Mutating a minibinder against nicotinamide riboside kinase 1

A tryptophan on a loop of nicotinamide riboside kinase 1, from Endopterygota, was the landmark of this binding site, which also took in a run of aspartates and a proline-rich loop. The binder was a helical miniprotein of 67 residues. All structures and changes in binding described here were computed, and none was measured.

Target sequence: MSVKWLIIGISGATCGGKTTLANKLKELFPSSVIINQDAYFLPVDDDRHVWIPELNHINFDTLTSLDMNKMYDDIMGIIADSTCTMKSLSKPKETEDLTSIELQTRIQDLLNEKNVNILIADGFCIYYHKPIEKLCNLKYFATLNRDECYKRRTMRVYEPPDCPGYFEHCVWPEYLRQLEDVQNNVENVHYFSEFTEDPVKIVLDDLAQVLECVE

Starting binder sequence: MEPRVEISEAERRERRRQVEALLASGKFSPNQIPMLNFMYAVFSEPNVPEWAYIQARMLLKRMLKRL

Computed backbone of the complex, before any changes:
Amino acid sequence: MSVKWLIIGISGATCGGKTTLANKLKELFPSSVIINQDAYFLPVDDDRHVWIPELNHINFDTLTSLDMNKMYDDIMGIIADSTCTMKSLSKPKETEDLTSIELQTRIQDLLNEKNVNILIADGFCIYYHKPIEKLCNLKYFATLNRDECYKRRTMRVYEPPDCPGYFEHCVWPEYLRQLEDVQNNVENVHYFSEFTEDPVKIVLDDLAQVLECVE
Amino acid sequence: MEPRVEISEAERRERRRQVEALLASGKFSPNQIPMLNFMYAVFSEPNVPEWAYIQARMLLKRMLKRL
Repeated sequence: MSVKWLIIGISGATCGGKTTLANKLKELFPSSVIINQDAYFLPVDDDRHVWIPELNHINFDTLTSLDMNKMYDDIMGIIADSTCTMKSLSKPKETEDLTSIELQTRIQDLLNEKNVNILIADGFCIYYHKPIEKLCNLKYFATLNRDECYKRRTMRVYEPPDCPGYFEHCVWPEYLRQLEDVQNNVENVHYFSEFTEDPVKIVLDDLAQVLECVE
Repeated sequence: MEPRVEISEAERRERRRQVEALLASGKFSPNQIPMLNFMYAVFSEPNVPEWAYIQARMLLKRMLKRL
């Protein structure tokens, strides 16, 4: 019996909790695979990089910094065209009363029964790449207010390091552009914020619903 | 306060020579010339911001492999 792949997209603001969410899902479902967009940054000497003369710095916060074809090919190499077939589903059911532990157990049972593995595509701008976006059965976007984003970003080490003004001229404007694009052009996205109480539970609820529909 | 790096005269001379070799090679596209000029400028100063030094050294290390 061949395995089928259910694909979860997690995108959003830098330092917005994307990787934390992905890692927690992997802990709950150890057969899951995480593909992190950060692994696909082009080498610094790649001539596709955009130089910002005013900053004397590469703009890493746009698609031109990433090898998205390789990311897509790696995803396709894992799933081998084995995506889930789903029945058409009406609106969400009123049966979402389960605790996280109950949901975890139910989801694992469904994964085993239907021979499904989970792939998690995690990255700050994965929905800009439409072939990857269309592969996602579930889509999430982590929002973060500007001051909190700035604070968290300054606490991390990047290579190369941020230059003065990099957040104001690259990180934040590129994030706002992406948020607007996702809001206008990407369907069925569940948004999280810094105030979302239990993002993991929300994903578990969605997983259980979707897995019930897998044929 | 911005962290800074002191670059010895010997290192500055060697790195500028390396950047000149990269420029002379013809192996880099026109959109990369500003990066090479940035590297040259960094290695023309005895004291520079740490972010600039790290970026210049990363670029130089990668670009030299193409010679």

The binder met the target with helices 2 and 3. Each round was compared with the parent sequence, meaning the best design up to that point.

Round 1 made Q32->R in helix 2, where the glutamine hydrogen-bonded to the backbone of target D45 and lay against D47. Predicted affinity was far lower, and the binder could not be placed reliably. Arginine might seem suited to an acidic loop, but the fit of the shorter amide probably mattered more than charge.

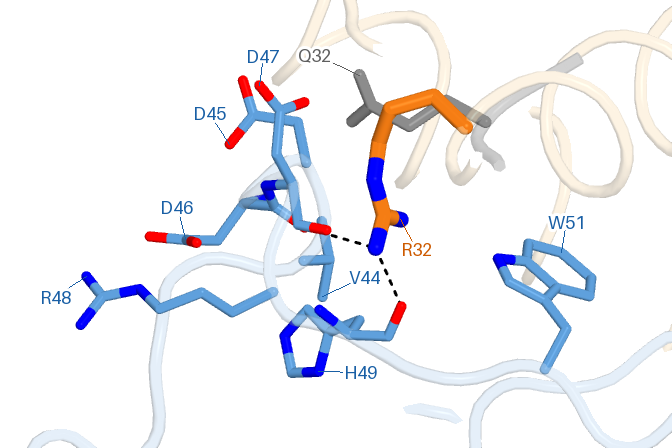
Q32->R near target D45 and D47, with the old side chain gray, the new one orange and target residues blue. Only one of the repeated predictions is pictured each time, with dashes for its possible hydrogen bonds; the discussion ignores those that don't recur across predictions.

Round 2 tried F38->I, replacing a helix 2 ring that rested on target W51 and N56. The mutation was predicted to be very damaging. No dependable complex emerged, perhaps because a short, branched side chain could not reproduce the broad aromatic surface.

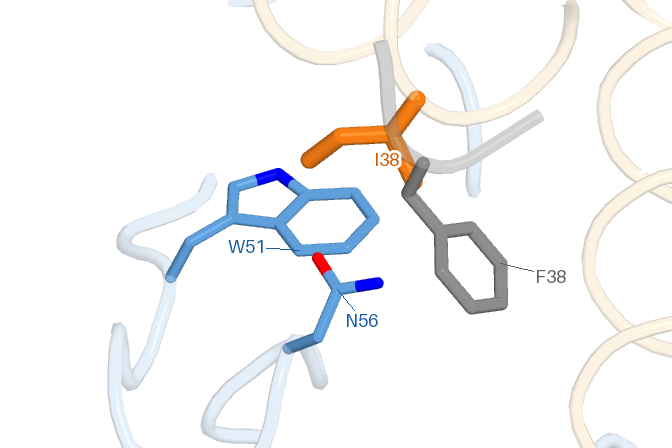
F38->I beside target W51 and N56.

Round 3 combined W51->S/M58->Q in helix 3. The binder's own W51 spanned target N56, H57, P161, C163 and P164, while its M58 touched target V44, E159 and P160. A large predicted loss followed, with no clear binding geometry. Removing so much nonpolar surface was the likely cause, though neither mutation could be singled out.

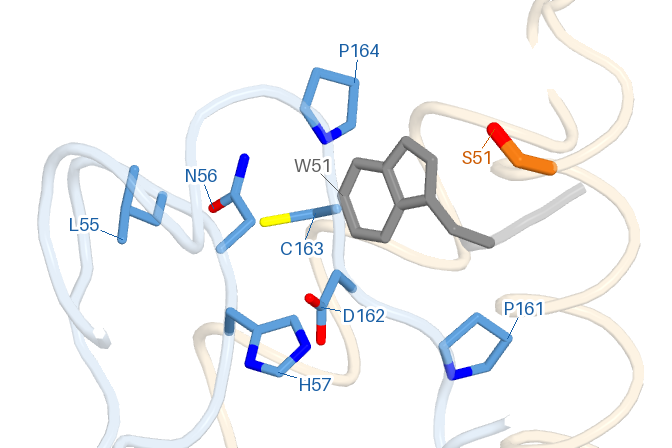
Binder W51->S among target N56, H57, P161, C163 and P164.

In round 4, F38->M/I54->L changed the ring lying on target W51 and N56 and the helix 3 isoleucine lying on target P161. Predicted affinity was much lower, and the binder's placement was uncertain. Both replacements were hydrophobic, which suggested that shape mattered at one or both positions.

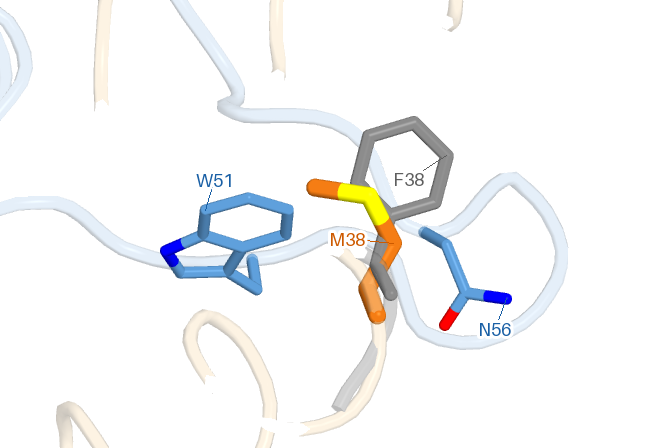
F38->M beside target W51 and N56.

Round 5 put F38->V at that same contact with target W51 and N56. It was predicted to be damaging. Valine still reached both residues, presumably covering them less fully than phenylalanine. The contacts did not explain why it cost less than isoleucine.

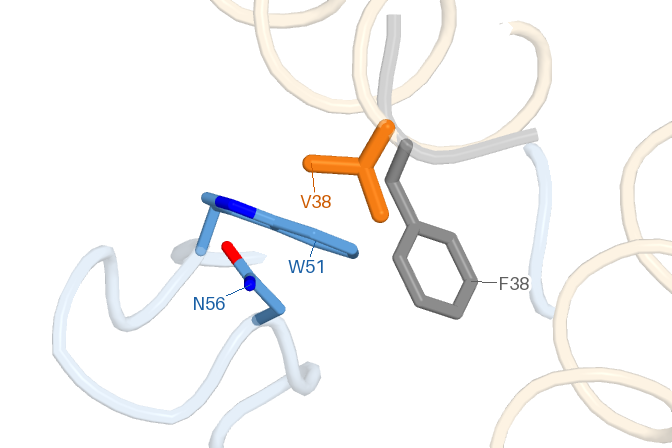
F38->V with target W51 and N56.

Round 6 introduced R15->Y in helix 1, where the arginine had no lasting contact with the target. This was predicted to be advantageous, and Y15 entered the parent sequence. The tyrosine had no lasting contact either, so the interface offered no explanation; an effect on the binder's own fold was one possibility.

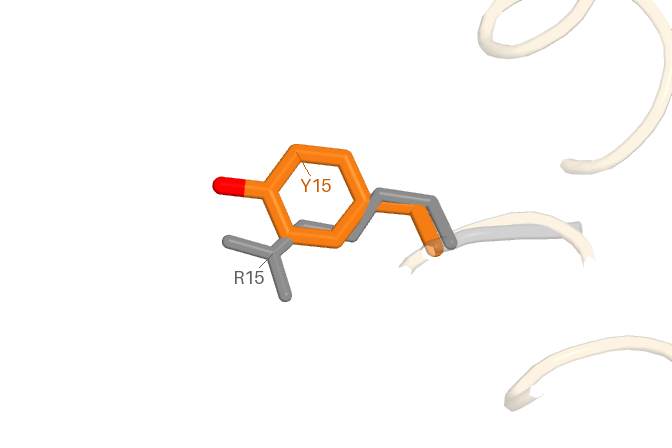
R15->Y, with no target residue near enough to show.

Round 7 made Q55->L/M58->L/M63->F along helix 3. Binder Q55 had touched target W51, H57 and P160 and hydrogen-bonded to the backbone of N56 and I58. Binder M58 lay on target V44, E159 and P160, and binder M63 only grazed target D45. Predicted affinity was higher, and all three mutations were carried forward.

Binder L55 kept the packing without the hydrogen bonds, L58 let go of target V44, and F63 settled against target D45. In helix 2, N31, P34 and M35 gained packing against target D47, W51 and I58, respectively. A closer nonpolar fit may have outweighed the lost bonds, but the credit belonged to the set.

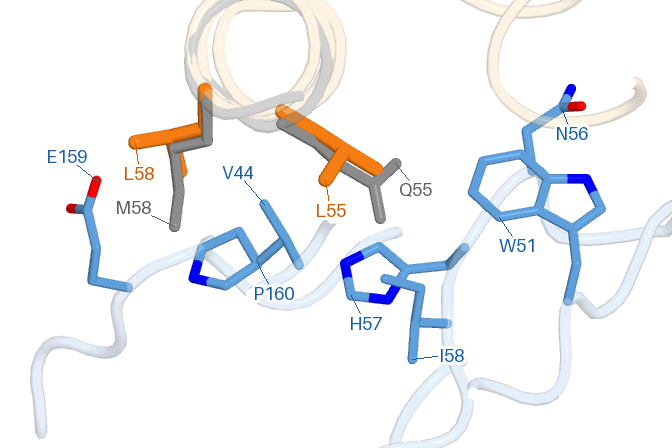
Q55->L/M58->L among target V44, W51, H57, E159 and P160.

Round 8 tested F63->N, exchanging the ring that now leaned on target D45. The result was a large predicted loss. Asparagine scarcely reached D45, and although binder M35 and L59 found new contacts, packing against target N56, I58 and P160 was lost. The bulky ring may have helped seat the whole interface.

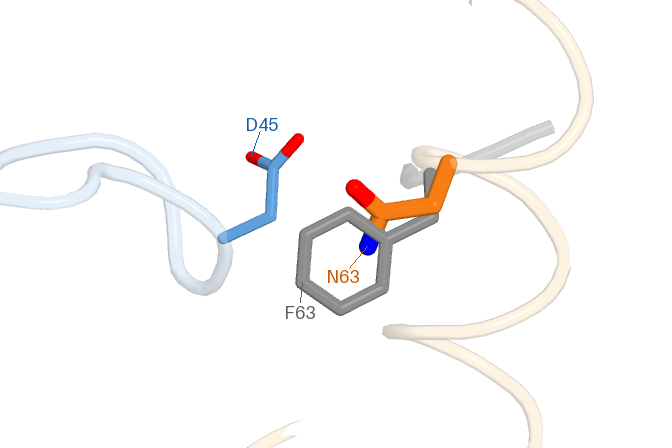
F63->N next to target D45.

In round 9, L58->Q replaced the leucine resting on target E159 and P160. Predicted affinity was lower. Glutamine hydrogen-bonded to E159 but gave up the packing, and binder N31 no longer lay against target D47. One polar bond apparently did not repay the lost nonpolar contact.

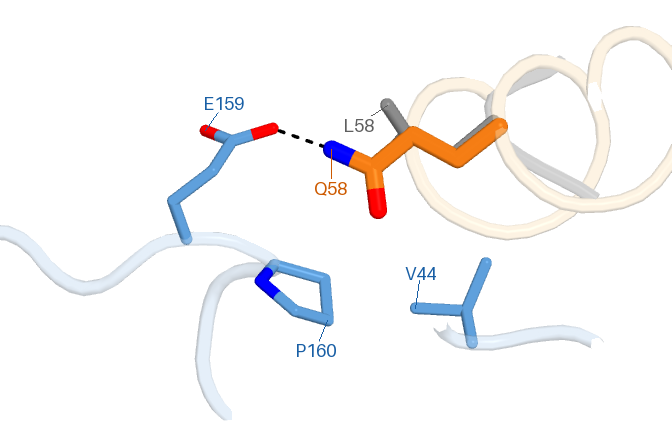
L58->Q near target V44, E159 and P160.

Round 10 brought together I33->R/I54->R/L58->M. Binder I33, in helix 2, had no regular target partner, whereas I54 touched target P161 and L58 touched target E159 and P160. The combination was predicted to be severely damaging and yielded no trustworthy complex. Charge in place of either isoleucine could have disturbed the fold or the interface.

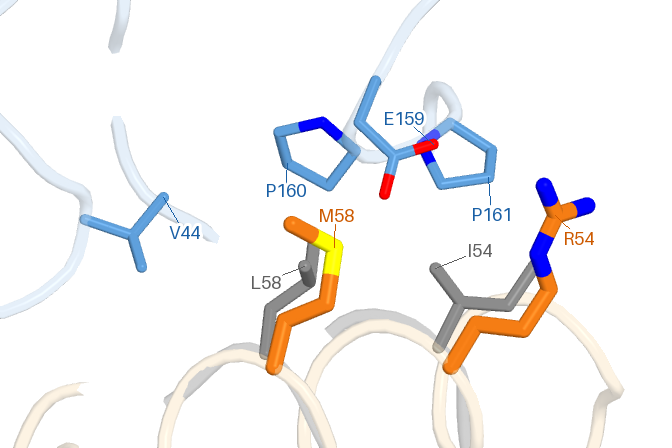
I54->R/L58->M overlaid on the parent's pose, with target V44, E159, P160 and P161.

Round 11 tried A10->E/I54->R/L58->M, joining a helix 1 position outside the interface to the same two residues facing target E159, P160 and P161. Again predicted affinity was far lower. The binder shifted, and none of the new side chains held a target contact. Suspicion fell on the mutations shared with round 10, especially the arginine, a poor chemical match for proline.

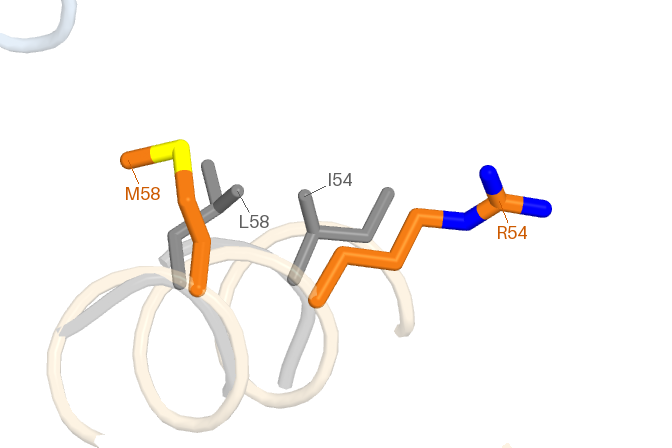
I54->R/L58->M with the parent overlaid on the variant's pose and no target residue near enough to show.

Round 12 made K27->L/M39->A/L58->M. Binder K27, in a loop, and M39, in helix 2, lacked stable target contacts, while L58 lay on target E159 and P160. The set was predicted to be tolerated, with little change, and the parent sequence stayed as it was. Only the new methionine touched the target, adding V44 to the leucine's partners. Its acceptance here strengthened the case against I54->R in the preceding two rounds.

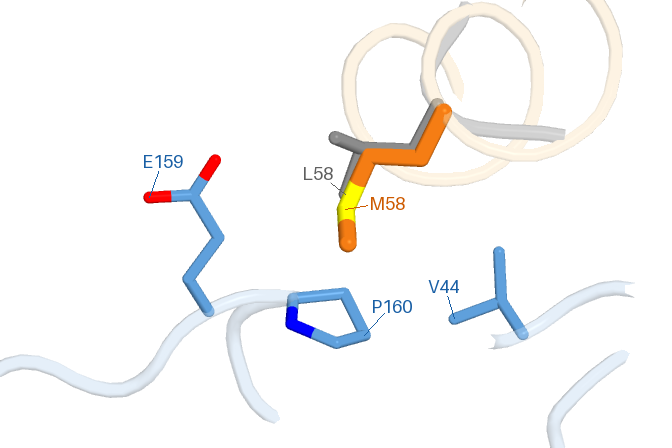
L58->M near target V44, E159 and P160.

Round 13 changed the residue on target P161 by itself, with I54->H. There was a predicted loss. Histidine kept P161 and both touched and hydrogen-bonded to target E159, while binder L58 traded target E159 for V44. The added contacts perhaps failed to cover the cost of taking a polar ring partly out of water.

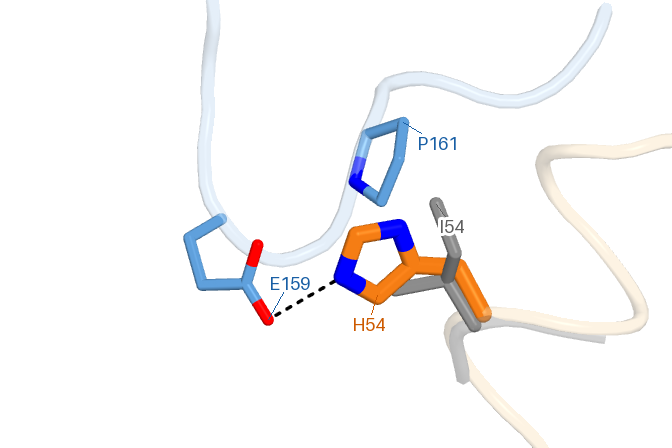
I54->H beside target E159 and P161.

Round 14 paired P34->I/R62->Y. The helix 2 proline sat on target W51, and the helix 3 arginine ran along target P43, V44 and D45, forming a salt bridge with D45. Predicted affinity was much lower. Both replacements kept their packing partners, but the salt bridge vanished, as did the hydrogen bond from binder R66 to the D45 backbone, and nearby contacts rearranged. A weaker hold on the aspartate was a plausible cause, although the proline mutation may have contributed.

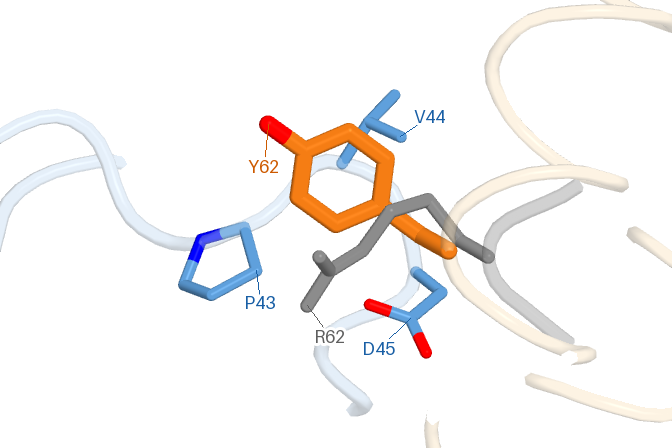
R62->Y alongside target P43, V44 and D45.

In round 15, P34->W alone replaced the proline on target W51. It was predicted to be highly damaging. The binder adopted a different orientation, with the new tryptophan against target P161 through P164. There was probably no room for so large a ring in the original arrangement.

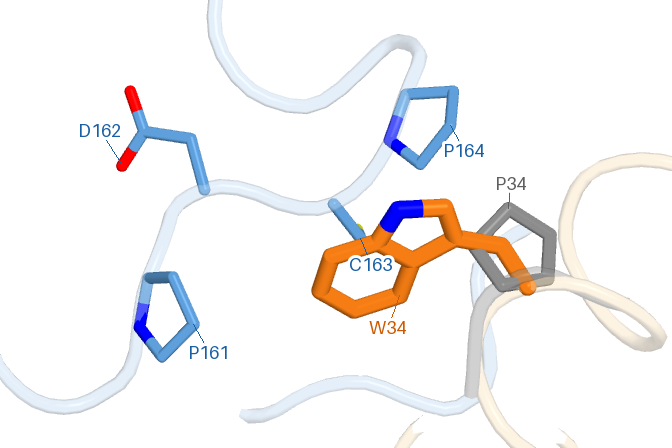
P34->W with target P161 through P164, the parent overlaid on the variant's pose.

Round 16 made E50->Y/L58->M in helix 3. The glutamate had no consistent target contact, and the leucine touched target E159 and P160. The pair gave a predicted gain and joined the parent sequence. Tyrosine lay against target P161 and methionine again reached V44, although binder N31 lost its packing with target D47. Aromatic rings often stack well on proline, and L58->M had brought no evident benefit in round 12, so the tyrosine was the likelier contributor, but it was not tested alone.

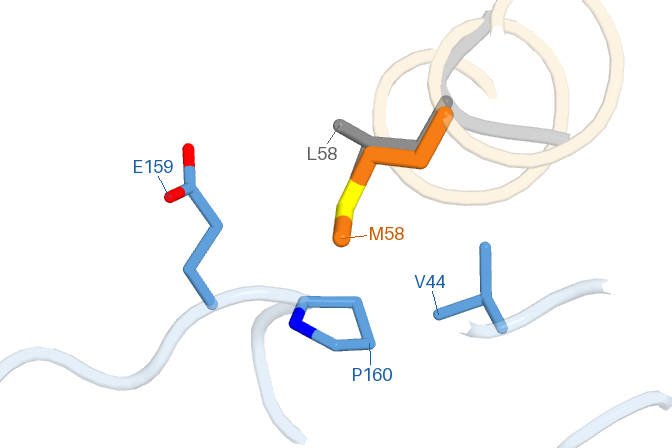
L58->M with target V44, E159 and P160.

Round 17 tried E2->A/Q32->D/R62->N. Binder E2, in a loop, merely brushed target P164. Binder Q32 bonded to the backbone of target D45 and touched D47, while binder R62 lay along target P43 to D45 and made its salt bridge. The predicted loss was large, and no convincing complex remained. Adding a negative charge and removing a positive one beside the aspartates probably worked against binding, though the effects could not be separated.

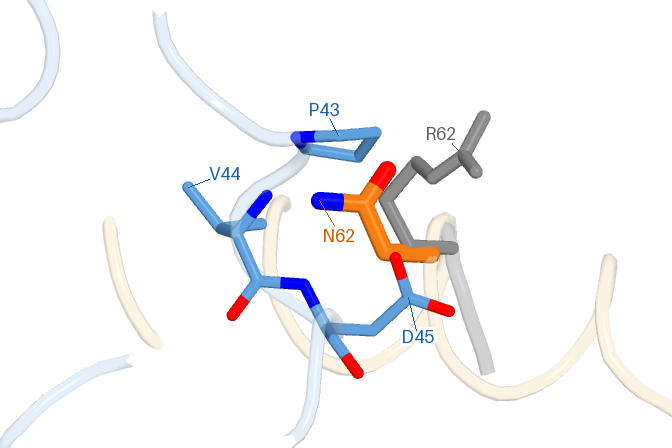
R62->N overlaid on the parent's pose, with target P43, V44 and D45.

The best design was the one from round 16, with far higher predicted affinity than the start and a confidently modelled interface. It carried R15->Y/E50->Y/Q55->L/M63->F, position 58 having returned to methionine.

Final binder sequence: MEPRVEISEAERREYRRQVEALLASGKFSPNQIPMLNFMYAVFSEPNVPYWAYILARMLLKRFLKRL

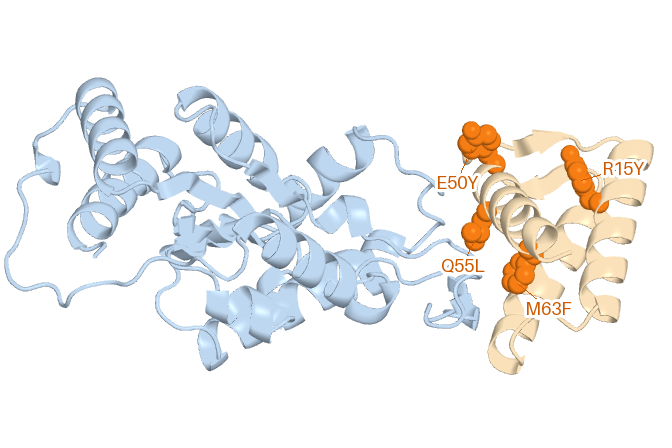
The final complex, with the target pale blue, the binder pale orange and side chains that differ from the start as orange spheres.

Overall, the predictions favored a binder with closely fitted nonpolar side chains around target W51: a compact proline at 34, methionine at 35, phenylalanine at 38 and, as part of a successful set, leucine at 55. Against the target's proline-rich loop they favored aromatic residues at binder positions 50 and 51, isoleucine at 54, and methionine or leucine at 58. At the acidic loop, the best model used binder N31 and Q32 for backbone hydrogen bonds, S29 for a bond to target D47, and R62 and R66 for salt bridges to target D45, with F63 packed alongside. Tyrosine at 15 helped for reasons the contacts did not reveal.

The predictions argued against shrinking binder F38, putting a large ring at 34, placing polar side chains at 54, 58 or 63, and giving position 32 a charge. Both combinations that removed R62 also fared badly. On the nonpolar patches, the modelled binding was better served by well-shaped hydrophobic side chains than by an extra hydrogen bond.